The target was a PPC domain-containing protein from Phaseoleae, possibly a single domain of it.

Target sequence: MLHQKPSSSTTRHHHQSRKRKVGRPVGSKNKPKPLLVIDKANTSVVKHVFIEVPESYDVIRTIVKFARHHQVSIIVLNASGTVSNVTIRNTYCHASPFTLYGPFKLISLTGTYIHNASLSSTLNKDPHCSFGISVSGIKEQCFIGGVGGKVVAQNVVMVAAVIVNKF

Starting minibinder sequence: MDYYKLFRDRIRNVKGAEVAEAEERDGIIYLTVLPKGGMELDELEDRIGRELNRIAMELEEPVEVQEEEGDSMLNLHILTLKEYNELQ

Folding the sequences together gives this model.
């Protein structure tokens, strides 16, 4: 399990955060801290994050686990890297999903995952369905559609997203 | 290249895989794969997926697979990009 997360305890005294943000660049905490000015006013903060998806991991599941762990909703703006296979659903008609095997370059990944959906929503939702993807193959073939299942990273995939605490 | 024999034989050699039925129709390869030796279905699916990735890399063309999971079996419908383009 990654240490992205807070390990959490409150041993910090003067501030050292909960740890691990996004993805693996650690460093940081140590992303360059933007200066996210922490305003004492009661503001919903929209925070930009990067999530690192290790080789062989499912990109969508990694995004969802990050969102569940941090108890946030997440809006995925894009992702980059290479995937070894991708499962796609045709967004214009109701068709069974299919999986494409072969290395593909990610062109785009977008979508949202809403935290705090009701239990019945959770039981009836496949989080993959909330995402759209486009990829290109070795000979520049382009495939576009809704995500219908796993999207497996071939090398590290970097996801750029925004988290939302209140949605 | 005989894609039918290629896919059939490579899947047949995946650990824990038994190809119970194999057929090619209209350019689509249909394989029914059963787990053997106590292999869990999810693990079998992963092993097959890794083999399909290897084949796609060797062929240098995408391989499209539609999979249906049945009672203790996987039904694979395999199509290469070459065949896909010809069905357009």
């Amino acid at each position: 399990m990654l240490h992205q997360k807070p390990s959490s305890s409150t041993t910090r005294h003067h501030h050292q955060s909960r740890k691990r943000k996004v993805g693996r660049p650690v460093g940081s905490k140590n992303k360059p801290k933007p200066l996210l000015v922490i305003d004492k006013a009661n503001t919903s903060v929209v925070k930009h994050v990067f999530i690192e998806v290790p080789e062989s991991y499912d990109v969508i599941r990694t995004i969802v686990k990050f969102a569940r762990h941090h108890q946030v909703s997440i809006i995925v703006l894009n992702a980059s890297g290479t995937v070894s296979n991708v499962t796609i659903r045709n967004t214009y008609c109701h068709a069974s999903p299919f999986t494409l095997y072969g290395p593909f370059k990610l062109i785009s990944l977008t979508g949202t995952y809403i935290h705090n959906a009701s239990l019945s929503s959770t039981l009836n939702k496949d989080p993959h369905c909330s995402f759209g993807i486009s990829v290109s193959g070795i000979k520049e073939q382009c495939f576009i559609g809704g995500v219908g299942g796993k999207v497996v990273a071939q090398n590290v995939v970097m996801v750029a997203a925004v988290i939302v605490n209140k949605f | 290249m005989d894609y039918y024999k290629l896919f059939r034989d490579r899947i047949r050699n995946v650990k824990g895989a038994e190809v119970a039925e194999a057929e090619e129709r209209d350019g689509i390869i249909y394989l029914t794969v059963l787990p053997k030796g106590g292999m869990e279905l999810d693990e079998l699916e992963d092993r097959i997926g890794r083999e399909l990735n290897r084949i796609a890399m060797e062929l240098e063309e995408p391989v499209e697979v539609q999979e249906e999971e049945g009672d203790s079996m996987l039904n694979l419908h395999i199509l290469t990009l070459k065949e896909y383009n010809e069905l357009q």

All structures and binding changes described here were predicted computationally, and none was confirmed by measurement.

## Candidate 1

V63N+E64L altered the binder's third strand, where Val63 made a backbone hydrogen bond with target Tyr101 and Glu64 lay against target Phe98 and Leu100. The predicted verdict was a greatly impaired binder, and the starting design remained the running best. No reliable pose emerged. Asparagine favors strands less than valine does and may have disturbed the pairing, although the edits were not separated.

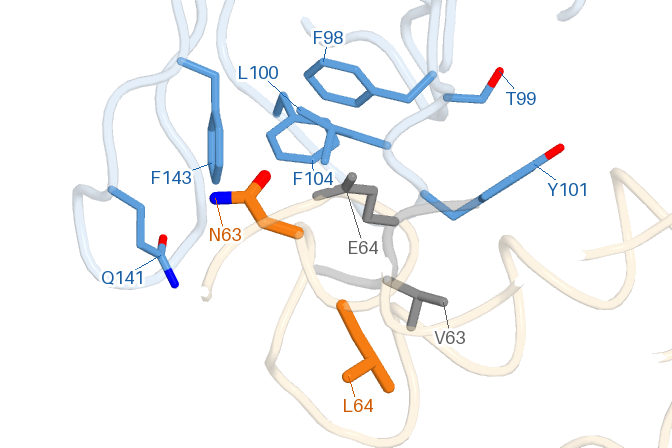
V63N+E64L, overlaid on the earlier pose near target Phe98, Leu100 and Tyr101, with old side chains gray, new ones orange and target residues blue. Throughout, dashed lines are the polar contacts of just the one model drawn; only those that persist from model to model count as bonds in the text.

## Candidate 2

E60Q+E61Q neutralized two binder loop glutamates that grazed target Lys139 and Tyr101, respectively. Predicted affinity was essentially unchanged, and the edits were not kept. Both glutamines stayed peripheral, suggesting that the charges mattered little. Elsewhere, binder Met57 gained contact with target Pro103, while binder Ala56 and Leu81 lost their packing.

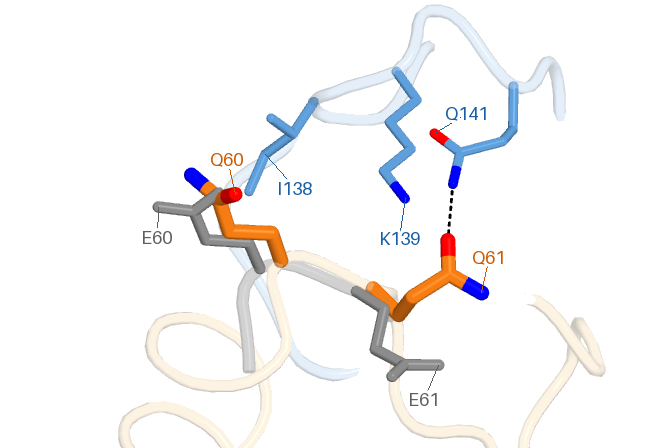
E60Q+E61Q beside target Ile138, Lys139 and Gln141.

## Candidate 3

E61L+L81F replaced the binder's Glu61, at the fringe of target Tyr101, and its third-helix Leu81, which rested on target Gln141. Swapped into the running best, the pair impaired predicted binding and was dropped. Leu61 remained marginal, while Phe81 met target Leu100 and Phe143 in a shifted pose. The new hydrophobic contacts may not have compensated for that shift.

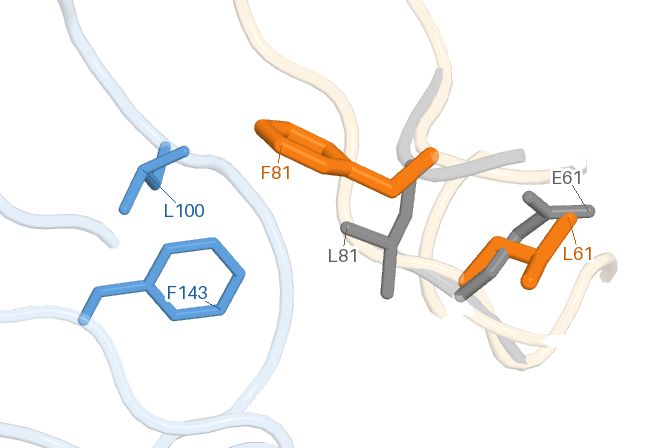
E61L+L81F near target Leu100 and Phe143, with the old binder overlaid on the new pose.

## Candidate 4

In N53I+V65H, the binder's second-helix Asn53 had hydrogen-bonded to the backbone of target Ser84, and its Val65 had paired with target Thr99 while touching Tyr101. The variant was predicted to bind much more loosely and was discarded. It could not be placed with confidence. Isoleucine cannot form a side-chain hydrogen bond, and histidine is bulkier and more polar than valine, so either could have been responsible.

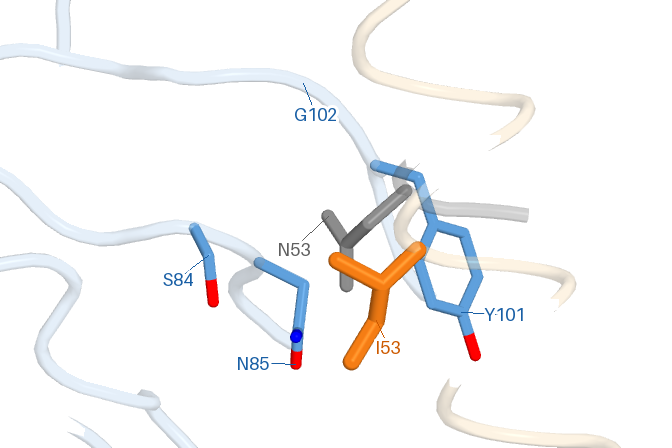
N53I, overlaid on the earlier pose near target Ser84, Asn85 and Tyr101.

## Candidate 5

L52M+A56I changed two residues of the binder's second helix that both leaned on target Tyr101. The computed verdict was a severely impaired binder, which was set aside. Its pose was uncertain. Branched isoleucine plausibly crowded a space suited to alanine, though methionine may also have contributed.

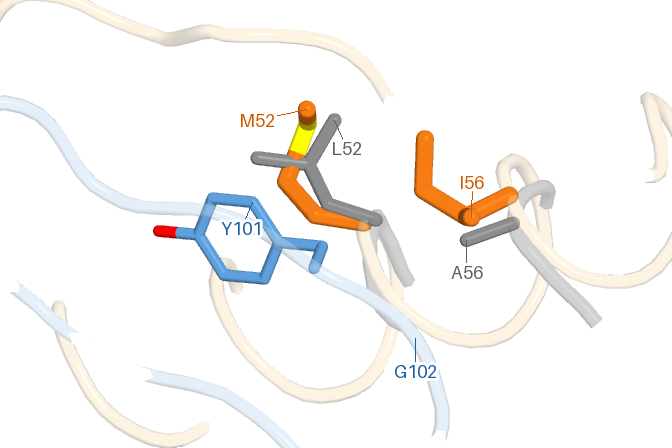
L52M+A56I beside target Tyr101 and Gly102.

## Candidate 6

E60V+V63I replaced binder Glu60, which brushed target Lys139, and Val63, the backbone partner of target Tyr101. Predicted affinity fell sharply, and the pair was rejected. No dependable complex was obtained. Isoleucine suits strands, so strand preference could not explain this second loss involving Val63. A tight fit there, or poor tolerance of valine in the loop, remained possible.

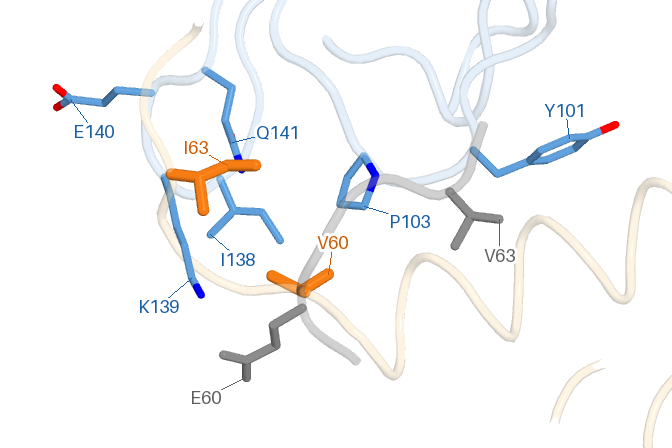
E60V+V63I, overlaid on the earlier pose near target Tyr101, Ile138 and Lys139.

## Candidate 7

L52Y+A56S returned to the two binder helix positions lying against target Tyr101. In the running best, the change left modelled binding about the same and was not retained. Tyr52 preserved the packing, and Ser56 hydrogen-bonded to the backbone of Tyr101. Position 52 apparently had room for a ring, while the contrast with A56I suggested that position 56 needed to stay small.

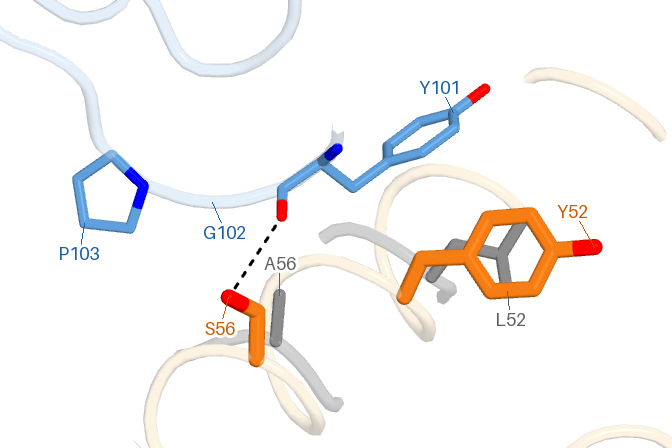
L52Y+A56S beside target Tyr101, Gly102 and Pro103.

## Candidate 8

E60R+Q66W exchanged binder Glu60, near target Lys139, and third-strand Gln66, which only skimmed target Ser96 and Pro97. With both in place, the binder was expected to bind more loosely, so neither was kept. Trp66 settled against target Phe98, binder Met57 reached target Pro103, and Arg60 lay loosely by target Ile138 and Lys139. The added contacts did not explain the loss, although charge repulsion or tryptophan's bulk might have.

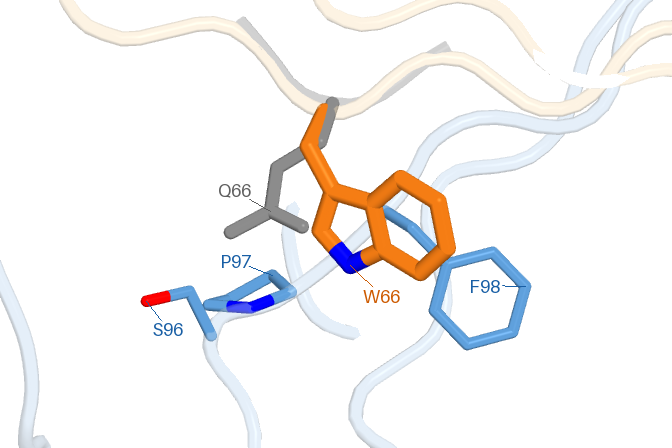
Q66W near target Ser96, Pro97 and Phe98.

## Candidate 9

E60D+Q66F edited the same binder positions, originally at the edges of target Lys139 and of Ser96 and Pro97. The predicted verdict was a far poorer binder, and the starting design stood. No trustworthy pose was found. Since aspartate preserved the charge, and both rings tried at position 66 accompanied losses, phenylalanine was the likelier cause.

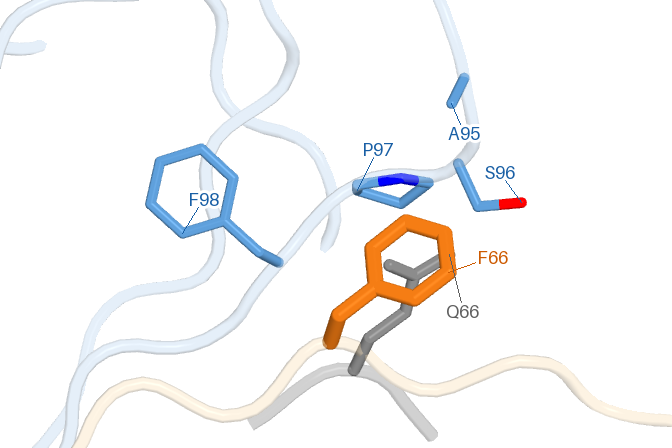
Q66F near target Ser96, Pro97 and Phe98.

## Candidate 10

V65Y+L81M replaced binder Val65, which paired with target Thr99 and touched Tyr101, and Leu81, which contacted target Gln141. Computed affinity was greatly reduced, and the edits were abandoned. The binding arrangement was unresolved. Like histidine before it, tyrosine at position 65 may have been too large to sit beside target Tyr101, though neither was tested alone.

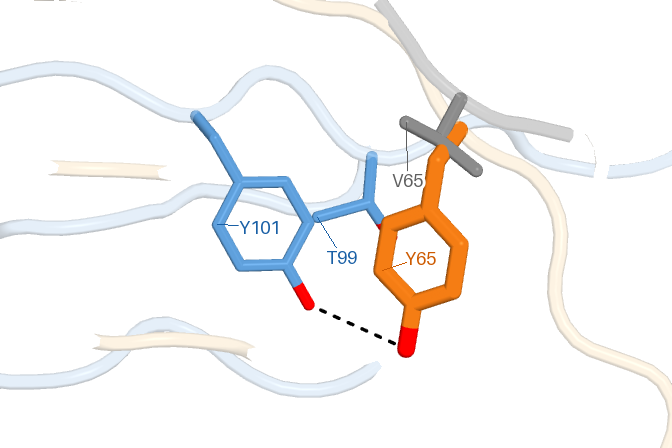
V65Y beside target Thr99 and Tyr101.

## Candidate 11

L52F+L81E substituted the binder leucines that lay against target Tyr101 and Gln141, respectively. Introduced into the running best, the pair boosted predicted binding, and this candidate became the new running best. Phe52 still contacted Tyr101, whereas Glu81 had no persistent target partner. Better aromatic packing or removal of a partly exposed leucine could have helped, but the contacts did not settle which.

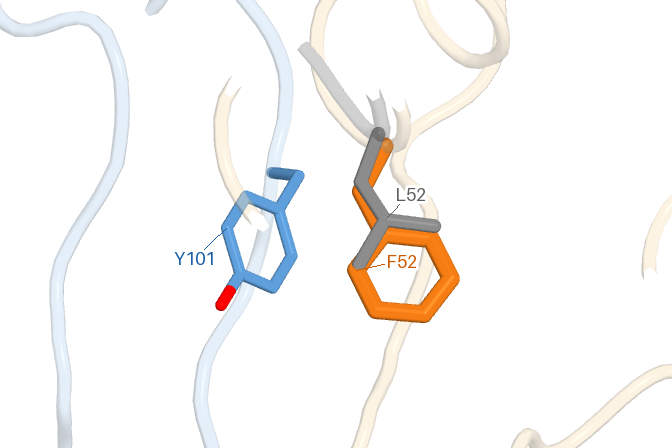
L52F beside target Tyr101.

## Candidate 12

G49A+L79Y altered the binder's second-helix Gly49, which grazed target Tyr101, and its fourth-strand Leu79, which had no lasting target contact. The resulting binder was predicted to bind far more loosely, and the edits were not carried forward. Its placement was unreliable. Even a methyl group might have obstructed the helix's approach to Tyr101, but the tyrosine could not yet be excluded.

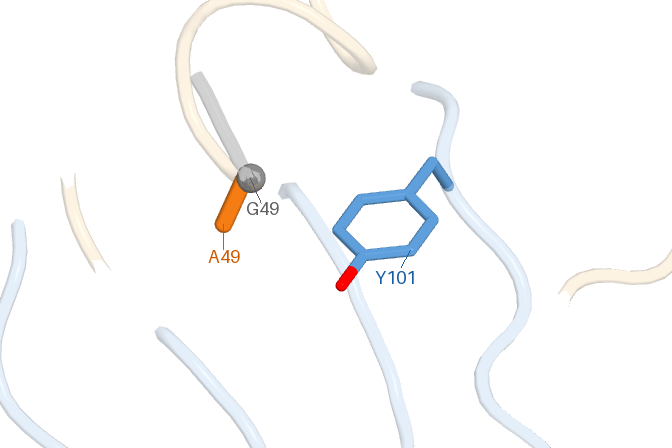
G49A, overlaid on the earlier pose beside target Tyr101.

## Candidate 13

E64F+L79Y replaced binder Glu64, which lay across target Phe98 and Leu100, along with the noncontacting Leu79. The predicted verdict was an improved binder, which became the running best.

In a shifted pose, Phe64 contacted target Phe98, Leu100 and Phe143, while Tyr79 and binder Tyr84 both met Phe98. Binder Glu81 now touched and hydrogen-bonded to target Gln141. Covering this hydrophobic patch with rings instead of a carboxylate probably drove the gain, although neither edit was isolated. The tolerance of Tyr79 here also implicated G49A in the preceding loss.

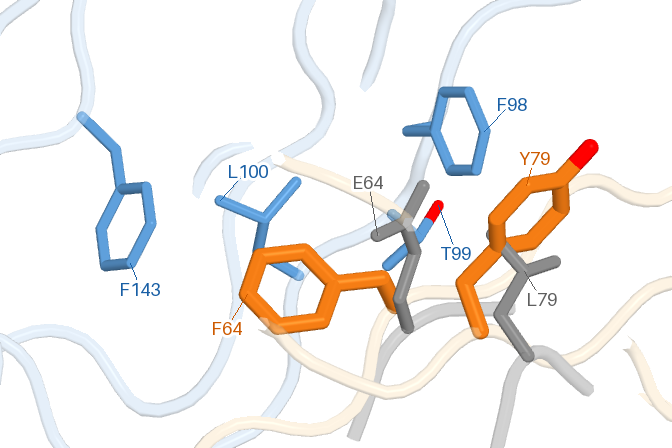
E64F+L79Y near target Phe98, Leu100 and Phe143.

## Candidate 14

M1P+F52L changed the binder's first residue, which made no stable target contact, and reverted Phe52, which rested on target Tyr101. Predicted affinity was about the same, and the running best was retained. Pro1 likewise found no partner, and Leu52 maintained the Tyr101 contact. A ring therefore seemed dispensable at position 52, hinting that L81E had mattered more in candidate 11.

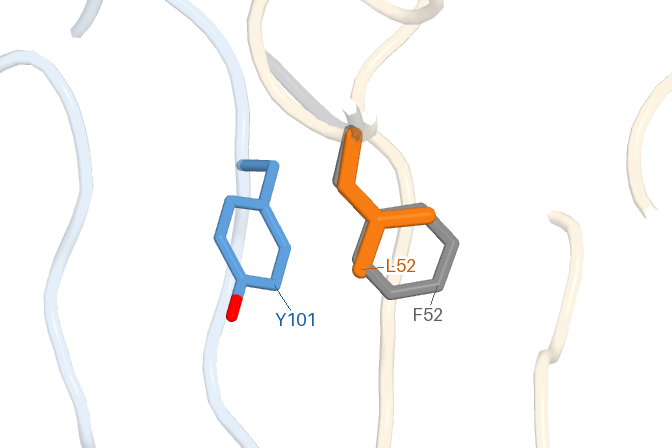
F52L beside target Tyr101.

## Candidate 15

Y79F+L87A trimmed binder Tyr79 and third-helix Leu87, both in contact with target Phe98. Applied to the running best, the change did not appreciably alter computed binding and was not kept. Phe79 held its contact, while Ala87 scarcely reached Phe98. The tyrosine hydroxyl and the leucine both appeared expendable, perhaps because neighboring rings still covered the patch.

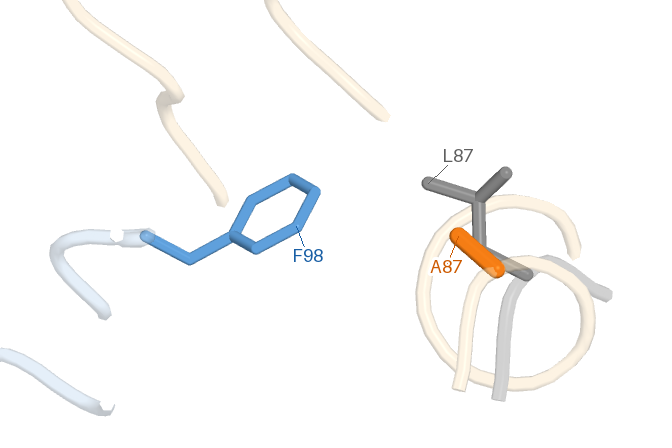
L87A near target Phe98.

## Candidate 16

F64E+E81L restored two starting residues. Binder Phe64 had covered target Phe98, Leu100 and Phe143, and Glu81 had hydrogen-bonded to target Gln141 while touching Phe143. After the reversions, the binder was predicted to bind much more loosely, so they were rejected. In a different pose, Glu64 touched only Phe143 and Leu81 moved to Phe98. The original pair probably supported the earlier arrangement, though their separate shares were unknown, and Tyr79 did not hold it without them.

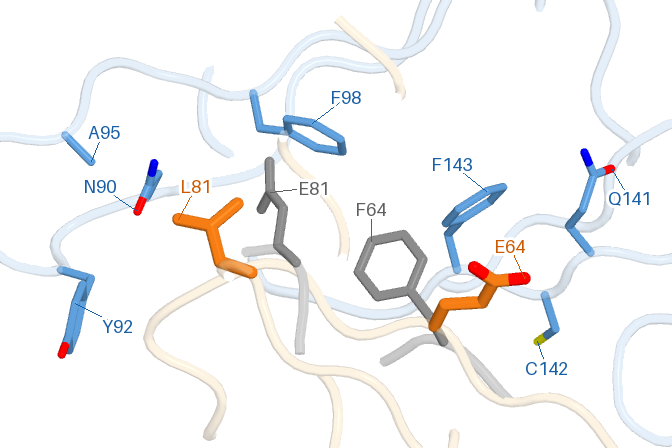
F64E+E81L near target Phe98, Gln141 and Phe143, with the old binder overlaid on the new pose.

## Candidate 17

E60D+Y79F modified binder Glu60, at the margin of target Ile138 and Lys139, and Tyr79, which lay on target Phe98. The modelled verdict was a roughly equivalent binder, and the running best stayed. Both replacements preserved those contacts. The ring again seemed sufficient at position 79, and the tolerance of Asp60 strengthened the suspicion that Q66F had caused the loss in candidate 9.

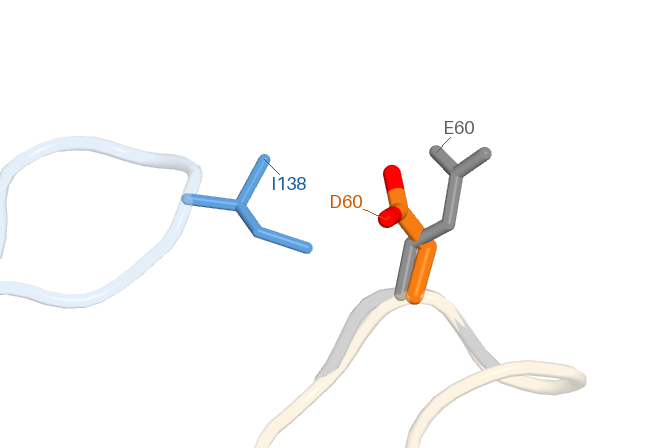
E60D near target Ile138.

## The resulting design

The best design overall was candidate 13, carrying L52F+E64F+L79Y+L81E. Its interface was modelled with confidence, and it was predicted to bind far better than the starting design.

Final sequence: MDYYKLFRDRIRNVKGAEVAEAEERDGIIYLTVLPKGGMELDELEDRIGREFNRIAMELEEPVFVQEEEGDSMLNLHIYTEKEYNELQ

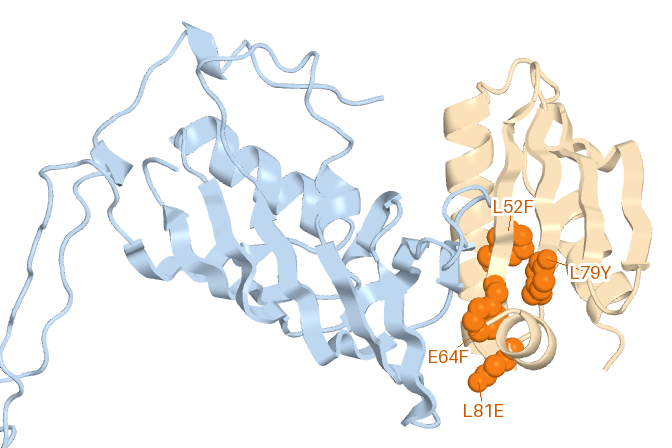
The whole final complex, with the target pale blue, the binder pale orange and side chains that differ from the start as orange spheres.

The predictions favored a binder that paired Val63 and Val65 with the backbone of target Tyr101 and Thr99 and covered the adjacent hydrophobic surface. Around target Tyr101, they favored leucine or an aromatic residue at binder position 52, alanine or serine at 56, and glycine at 49. The retained binder Asn53 hydrogen-bonded to target Ser84 and Asn85, while binder Met57 met target Pro103 and binder Pro62 met target Phe104 and Phe143.

Over target Phe98, Leu100 and Phe143, the preferred combination was binder Phe64 with tyrosine or phenylalanine at 79, supported by Tyr84, and with Glu81 as a polar partner for target Gln141. Binder positions 1 and 87 appeared permissive, as did conservative polar edits at 60 and 61. Although the evidence came from paired edits, the predictions argued against enlarging binder positions 49, 56 or 65 substantially, replacing Asn53 or Val63, putting a ring in place of Gln66, or returning to glutamate at 64 together with leucine at 81.